# Mutations in a minibinder against single-stranded DNA-binding protein

The target is single-stranded DNA-binding protein from Micromonosporaceae.

Target sequence: MSLFTCIVEGRLTASPQTGHTRDGREYVQFPIVHRDRYRDHSGKWVDTRAMFFEVMCWGDLATRARNLTRGDQVLVEAGQLLPYLNDSDMPSLKVQARNLSVSMRFTDAHAGTAVKARRGDIVTTPDGEQYAAHLYPEVTTDPQLLHR

Starting binder sequence: GSVSAEITFDEIDEKKGLLTIILIIYVAGRMFKIVIHAETDKKQYLEEIAQGVKELSDAFLEKSKGKSKKEQVEALKEALDAIMGLFDEVAKKN

The two are predicted to dock like this:
């Protein structure tokens, strides 16, 4: 079986826009920019021209991607590439993400694995309610809700 | 105004069945870098895929040279769709 993929890398230039189609499917869209850098013959760093992509995410990927912010660096595994003219009448490339990863070249990252609660740990929900984490194991799997 | 499409890197590892192509496309003041990566057990088709990408890039240039921005973007869409379809064609060959 052949595996085909296109990979683009870039840094978000704006926070994701979220929404739903008329059919109720959630999507997330965000712009990224990529620049290559190289050393010239004199040892000076030189940037290439900026490359701009619009990343489109659907479903569960969109749900997770909405928490990205401007400045985040990502790798995008693209299943489809859709060129179009944007609102400024410039060519742009929409990248339909099959998969999306946080690039660890310049930042730490962690998987969303379960975090074992300890006595004294507190879970704070998005609506501000607090729970003793060791009594609610299914709530403690989200490290954003766990306070130590 | 000008267009270009350049393969700046291609590597075929026939033993491992790997293909990597870096395609840089310039259209009306915008640049796109597209990394094409394929892994297949049908190793005999890797050169056909690489040649297909080159031919589709050349066809894009011919269709888009001297055209409006809209026509250039439509030609690019056709080329990218065809490049993506090359792998479907190879997958159907048994």
């Amino acid at each position: 079986m052949s595996l085909f993929t296109c990979i683009v890398e870039g840094r978000l230039t704006a926070s994701p826009q979220t929404g739903h189609t008329r059919d109720g499917r959630e999507y997330v869209q965000f712009p990224i920019v990529h620049r290559d850098r190289y050393r010239d013959h004199s040892g000076k760093w030189v940037d290439t021209r900026a490359m701009f992509f619009e990343v489109m995410c659907w479903g569960d990927l969109a749900t997770r991607a909405r928490n990205l912010t401007r400045g985040d660096q990502v790798l995008v595994e693209a299943g489809q590439l859709l060129p179009y003219l944007n609102d400024s009448d410039m060519p742009s490339l929409k990248v339909q993400a099959r998969n999306l990863s946080v690039s660890m070249r310049f930042t730490d990252a962690h998987a969303g694995t379960a975090v074992k609660a300890r006595r004294g740990d507190i879970v704070t929900t998005p609506d501000g309610e607090q729970y003793a984490a060791h009594l609610y194991p299914e709530v403690t799997t989200d490290p954003q809700l766990l306070h130590r | 105004g000008s267009v270009s499409a350049e393969i700046t890197f291609d590597e075929i590892d026939e033993k491992k069945g790997l293909l990597t192509i870096i395609l840089i496309i310039y259209v009306a003041g915008r640049m796109f870098k597209i990394v094409i990566h394929a892994e297949t057990d049908k190793k005999q088709y890797l050169e056909e895929i690489a040649q297909g990408v080159k031919e589709l890039s050349d066809a894009f240039l011919e269709k888009s040279k001297g055209k409006s921005k809209k026509e250039q973007v439509e030609a690019l869409k056709e080329a990218l769709d065809a490049i993506m379809g090359l792998f479907d064609e190879v997958a159907k060959k048994n």

All structures and effects on binding described here are computed predictions, not measurements.

## H37M

The H37M mutant shows a large loss of predicted affinity against the starting design. In the binder's third strand, H37 makes a backbone hydrogen bond with target T5, whereas the methionine mutant cannot be placed reliably on the target. Methionine has the same backbone groups, so this contact does not explain the loss. The start remains the working design.

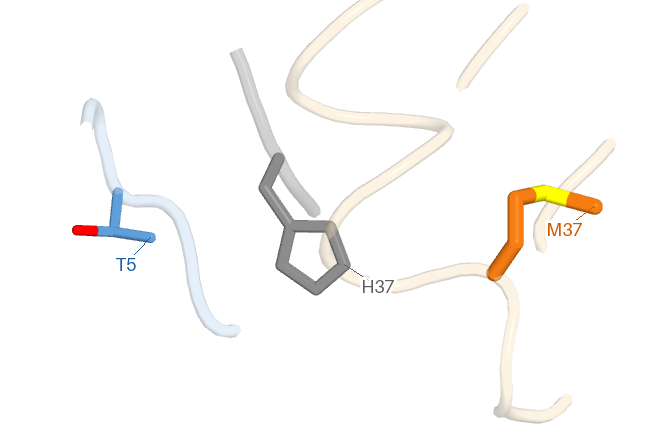
H37M laid onto the earlier pose beside target T5, with the old side chain gray, the new one orange and the target blue. Here and below, any dashes link polar atoms that lie close in one sampled model; the text goes by what most predictions agree on, which may be fewer bonds.

## G29D

In silico, G29D is on par with the working design. Binder G29 sits in a loop without a lasting target contact, and aspartate only grazes target R49 and M90, probably too lightly for its charge to matter. Glycine stays.

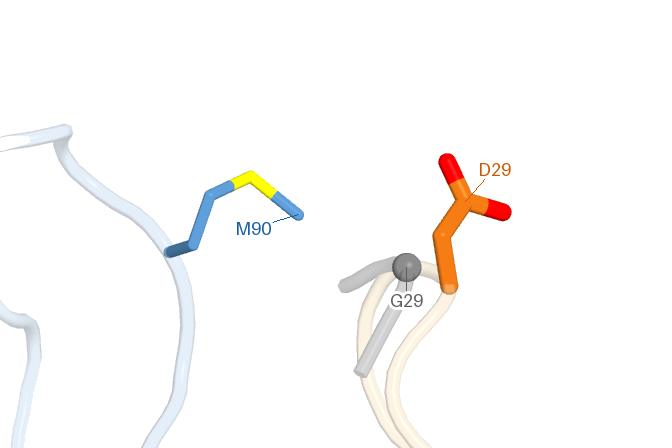
G29D near target M90.

## F32W

With F32W in the binder, predicted affinity rises sharply. Phenylalanine in the third strand lies against target P91, S92 and L93. Tryptophan keeps these contacts, reaches target F53 and hydrogen-bonds to the backbone of target F52, while binder K69 gains contact with target P91. The indole's larger surface and NH donor plausibly account for the gain. This mutant becomes the working design.

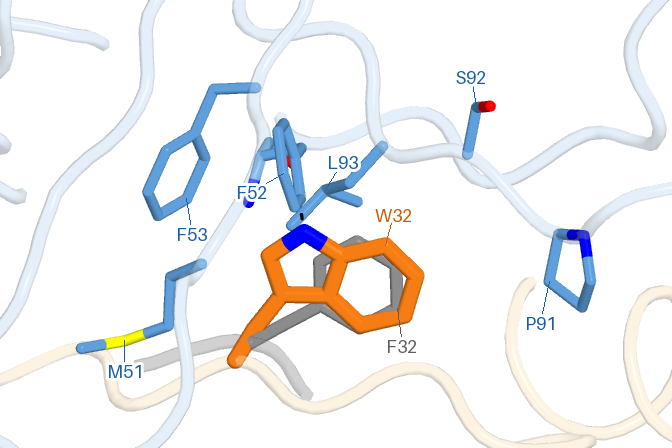
F32W among target M51, F52, F53, P91, S92 and L93.

## Y26E and I34L

Carrying Y26E and I34L, the binder is expected to attach much more firmly. In the second strand, a tyrosine that only brushes target R49 gives way to a glutamate that forms a salt bridge with it. In the third, L34 retains contact with target C6 but not L81. Binder V35 gains a backbone hydrogen bond with target I7, and binder R30 loses its bond to target P91. Charge pairing is an attractive explanation, but neither mutation is tested alone. Both are carried forward.

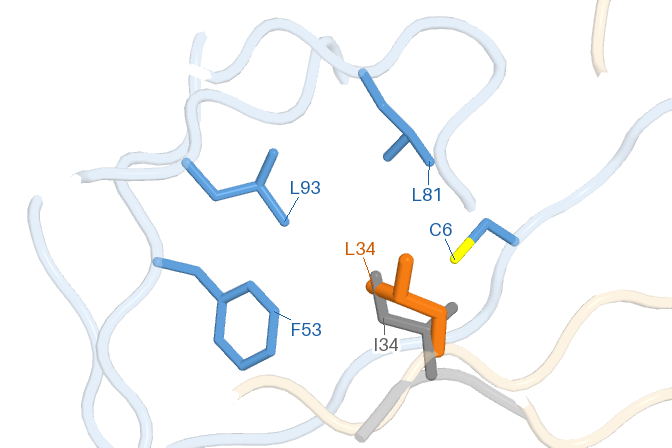
I34L with target C6, F53, L81 and L93.

## E26D

The E26D mutant leaves predicted affinity about level. Aspartate is one methylene shorter but still forms the salt bridge with target R49, suggesting that charge matters more here than reach. The working design keeps glutamate.

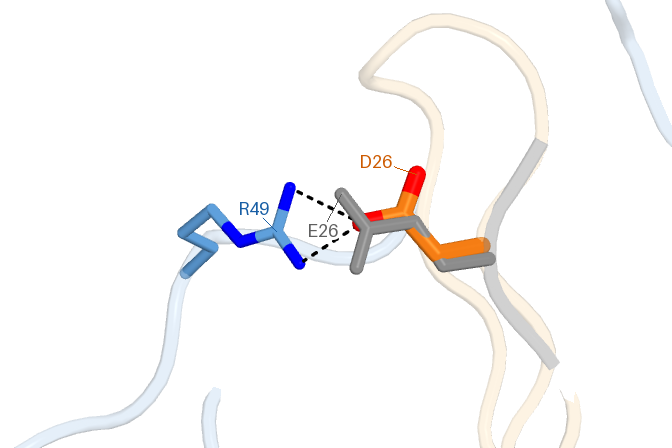
E26D beside target R49.

## K33F and V73W

Computed affinity for the K33F and V73W mutant declines steeply from the working design. In the third strand, F33 still touches target M51 but cannot reproduce lysine's salt bridge with target D36. In the second helix, W73 keeps valine's contacts with target P83, Y84, L85 and P91 and adds a hydrogen bond to the Y84 backbone. Binder M31 and K69 lose contact with target M51 and L85, respectively. The missing charge, the added bulk or both may be responsible, and neither mutation is kept.

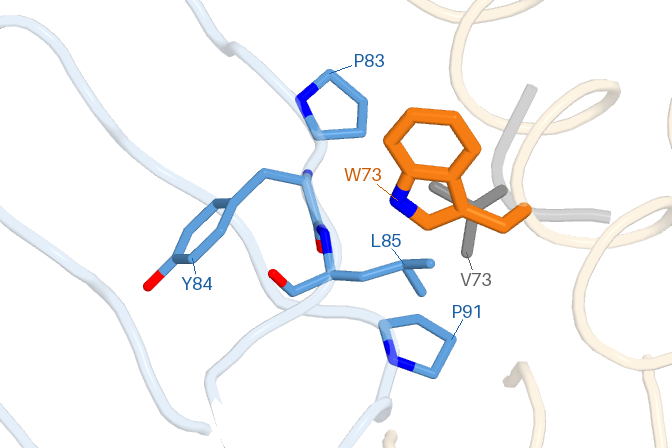
V73W against target P83, Y84, L85 and P91.

## W32F

When W32F returns phenylalanine to the binder, predicted affinity falls. The smaller ring still meets target F53, P91, S92 and L93, but has no donor for the backbone of target F52. New hydrogen bonds from binder E39 and T40 to target L3 and S2 apparently do not compensate. This supports a role for the indole NH, and W32 stays.

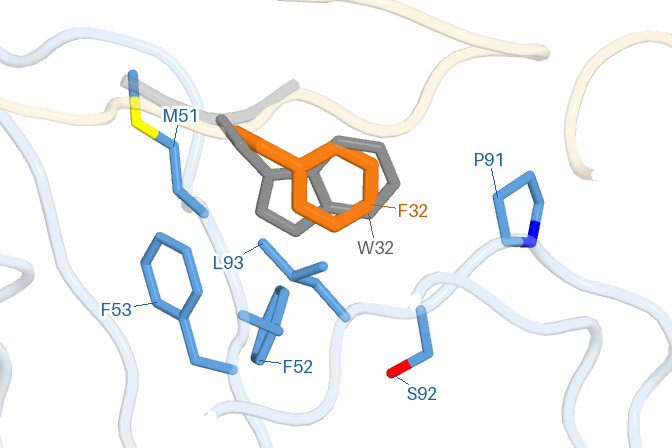
W32F among target M51, F52, F53, P91, S92 and L93.

## R30Q and H37F

Carrying R30Q and H37F in its third strand, the binder is predicted to attach about as firmly as before. Glutamine keeps arginine's contact with target P91 but loses M90. Phenylalanine preserves the backbone bond with target T5 and adds contact with target I7, while binder T40 parts from target L3. These changes may be minor or may cancel, and the pair is not adopted.

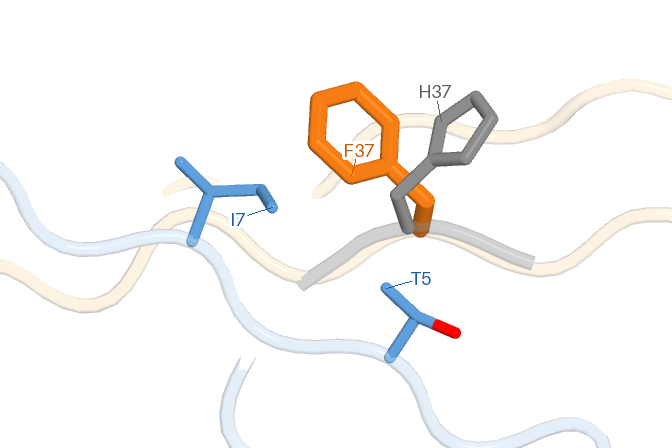
H37F beside target T5 and I7.

## K33D

The K33D mutant loses predicted affinity. Lysine pairs with target D36 and rests on target M51, whereas aspartate forms no salt bridge and scarcely reaches M51. Binder R30 and W32 gain contacts, but the backbone bond from binder V35 to target I7 disappears. Placing a negative charge near another is a likely cause of the loss, and K33 is retained.

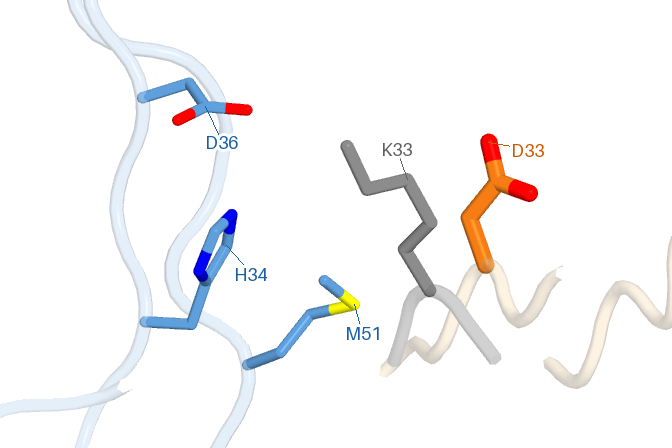
K33D with target H34, D36 and M51.

## I36Y and F87M

In silico, the I36Y and F87M mutant roughly matches the working design. Tyrosine in the third strand extends the contact with target F4 to C6, while methionine in the second helix keeps target F4 but gives up L3. Binder L19 and I21 also reach target F4, but binder V35 loses its bond to target I7. This hydrophobic patch seems to accept several arrangements. Neither mutation is carried forward.

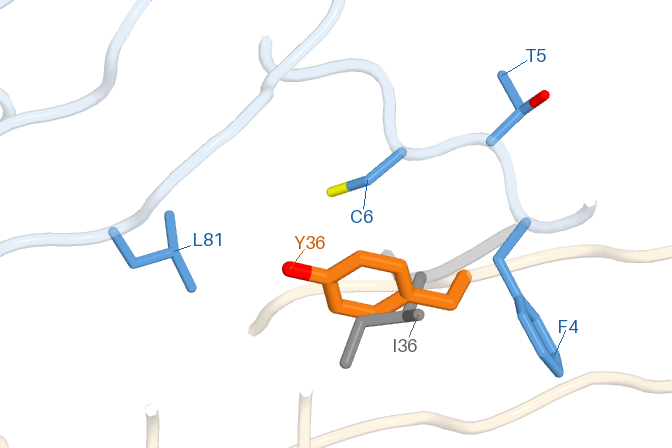
I36Y with target F4, T5, C6 and L81.

## T40Y and K77N

With T40Y and K77N in the binder, modelled affinity falls. Position 40, in the third strand, switches from target L3 to F4. In the second helix, the shorter N77 keeps target P83 but loses L82. Binder L34, V35 and L80 also lose their respective interactions with target C6, I7 and L81, although other contacts form. The cost cannot be assigned to either mutation, and both are dropped.

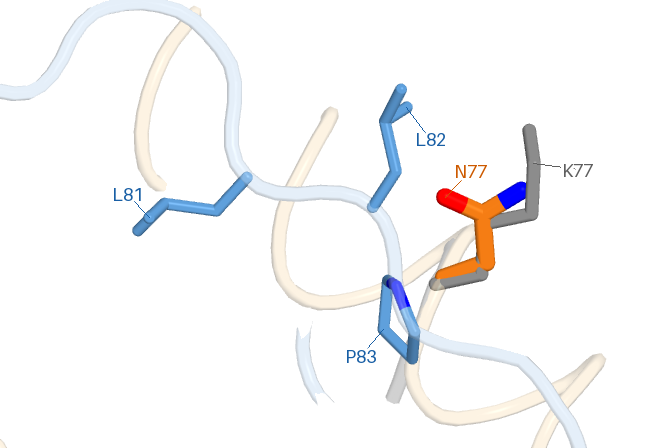
K77N near target L81, L82 and P83.

## W32L and L34M

Carrying W32L and L34M, the binder is expected to attach far less firmly. In the working design, W32 bonds to target F52 amid extensive packing, and binder L34 touches target C6. The mutant has no dependable modelled placement, so its contacts are unknown. Removing the indole is a plausible cause, though methionine may contribute. The working design stands.

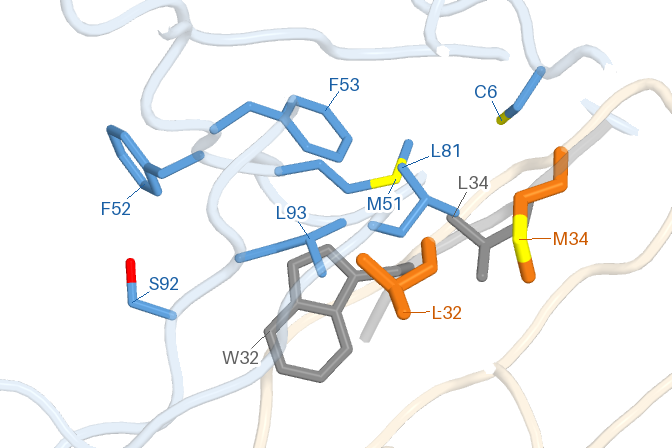
W32L and L34M with target C6, M51, F52, F53, L81, S92 and L93.

## V35N and F87H

The V35N and F87H mutant gains predicted affinity. In the third strand, asparagine keeps valine's backbone pairing with target I7, lies against that residue and adds a further hydrogen bond to its backbone. In the second helix, histidine retains target F4 and exchanges L3 for S2. Binder E39 and T40 gain hydrogen bonds to target L3 and S2, while binder M84 leaves target F4 and Q80. Fuller hydrogen bonding along the target strand may explain the joint gain. Both mutations enter the working design.

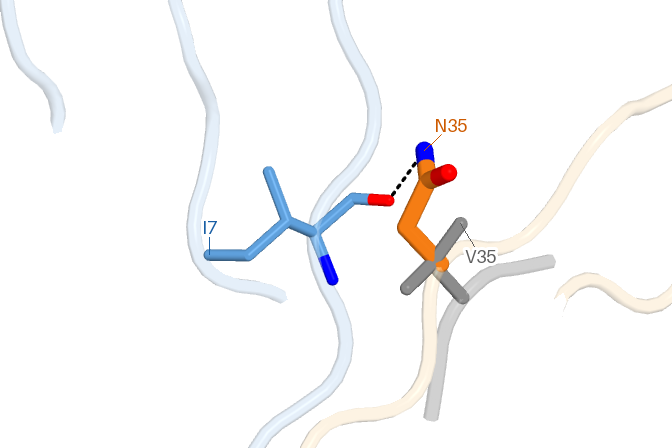
V35N beside target I7.

## R30Q and H37F alongside N35 and H87

Computed affinity with R30Q and H37F is on par with the updated working design. Q30 touches target M90 and P91 as arginine does, and F37 reproduces histidine's backbone bond to target T5 and its packing with target T5 and I7. The preserved contacts fit the level outcome, and the pair is again set aside.

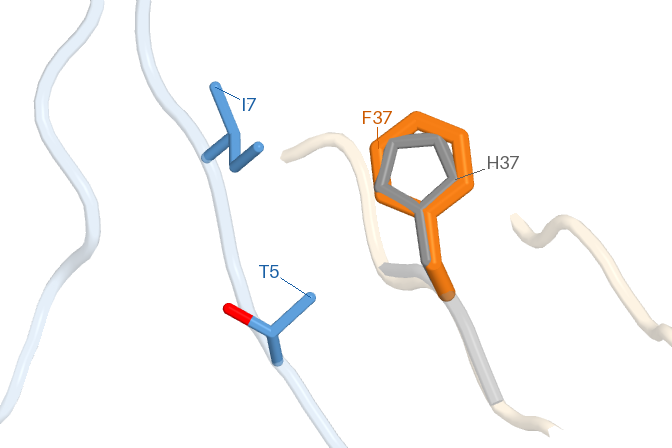
H37F with target T5 and I7.

## W32V and K33F

When W32V and K33F enter the binder, predicted affinity drops steeply. Of tryptophan's partners, the small valine retains only target L93. F33 meets target H34, T48 and M51 but forfeits the salt bridge with target D36, and binder N35 loses its extra bond to target I7. The new packing seems a poor substitute for these combined losses. Neither mutation is kept.

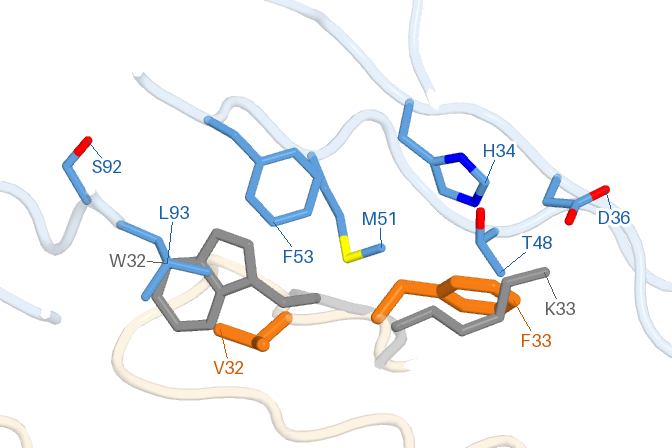
W32V and K33F with target H34, D36, T48, M51, F53, S92 and L93.

## K70R and L80E

Carrying K70R and L80E in its second helix, the binder is predicted to attach much less firmly. Binder K70 normally rests on target L85, and binder L80 on target L81 and P83, but the mutant's position on the target is uncertain. Arginine conserves charge, whereas glutamate brings a carboxylate to a nonpolar contact. L80E is therefore the likelier cause, although it is not tested alone. Both are rejected.

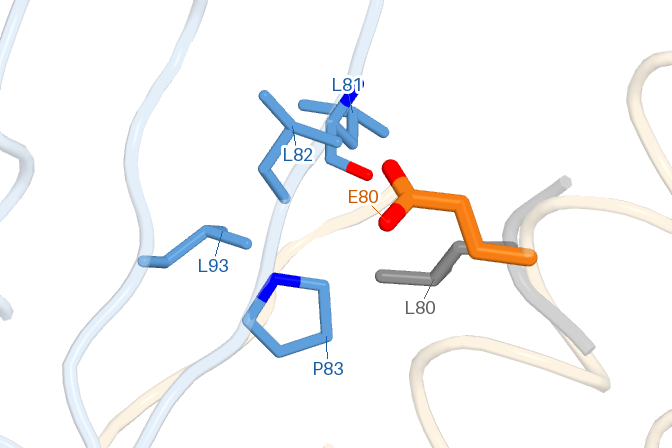
L80E laid onto the earlier pose, with target L81, L82, P83 and L93.

## What the target wants from a binder

The best design of the series carries Y26E, F32W, I34L, V35N and F87H. Its interface is modelled with confidence, and its predicted affinity is far above that of the start.

Final binder sequence: GSVSAEITFDEIDEKKGLLTIILIIEVAGRMWKLNIHAETDKKQYLEEIAQGVKELSDAFLEKSKGKSKKEQVEALKEALDAIMGLHDEVAKKN

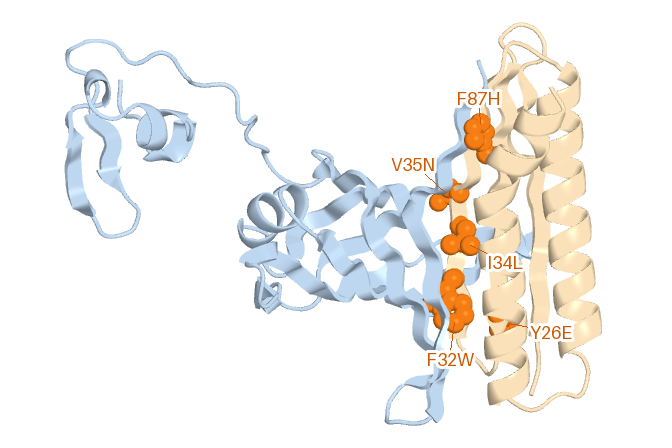
The whole final complex, with the target pale blue, the binder pale orange and side chains that differ from the start as orange spheres.

The predictions favor a binder strand that pairs with the backbone of target I7, T5 and L3 through positions 35, 37 and 39. The clearest side-chain preference is tryptophan at binder position 32, which combines broad packing with a hydrogen bond to target F52. Complementary charges flank it: an acid of either length at binder position 26 for target R49, and lysine at 33 for target D36. In the binder, L34 is favored together with E26, and N35 together with H87.

Nonpolar side chains complete the modelled interface, with binder L34 and I36 covering target F4, C6 and L81, and binder V73, L76 and L80 gathered around target P83. The binder tolerates G29D, R30Q with H37F, and I36Y with F87M.

The predictions argue against shrinking binder W32, reversing the charge at 33 or placing methionine at 37. On the less direct evidence of paired mutations, they also discourage phenylalanine at 33, an acid at 80, and T40Y combined with K77N.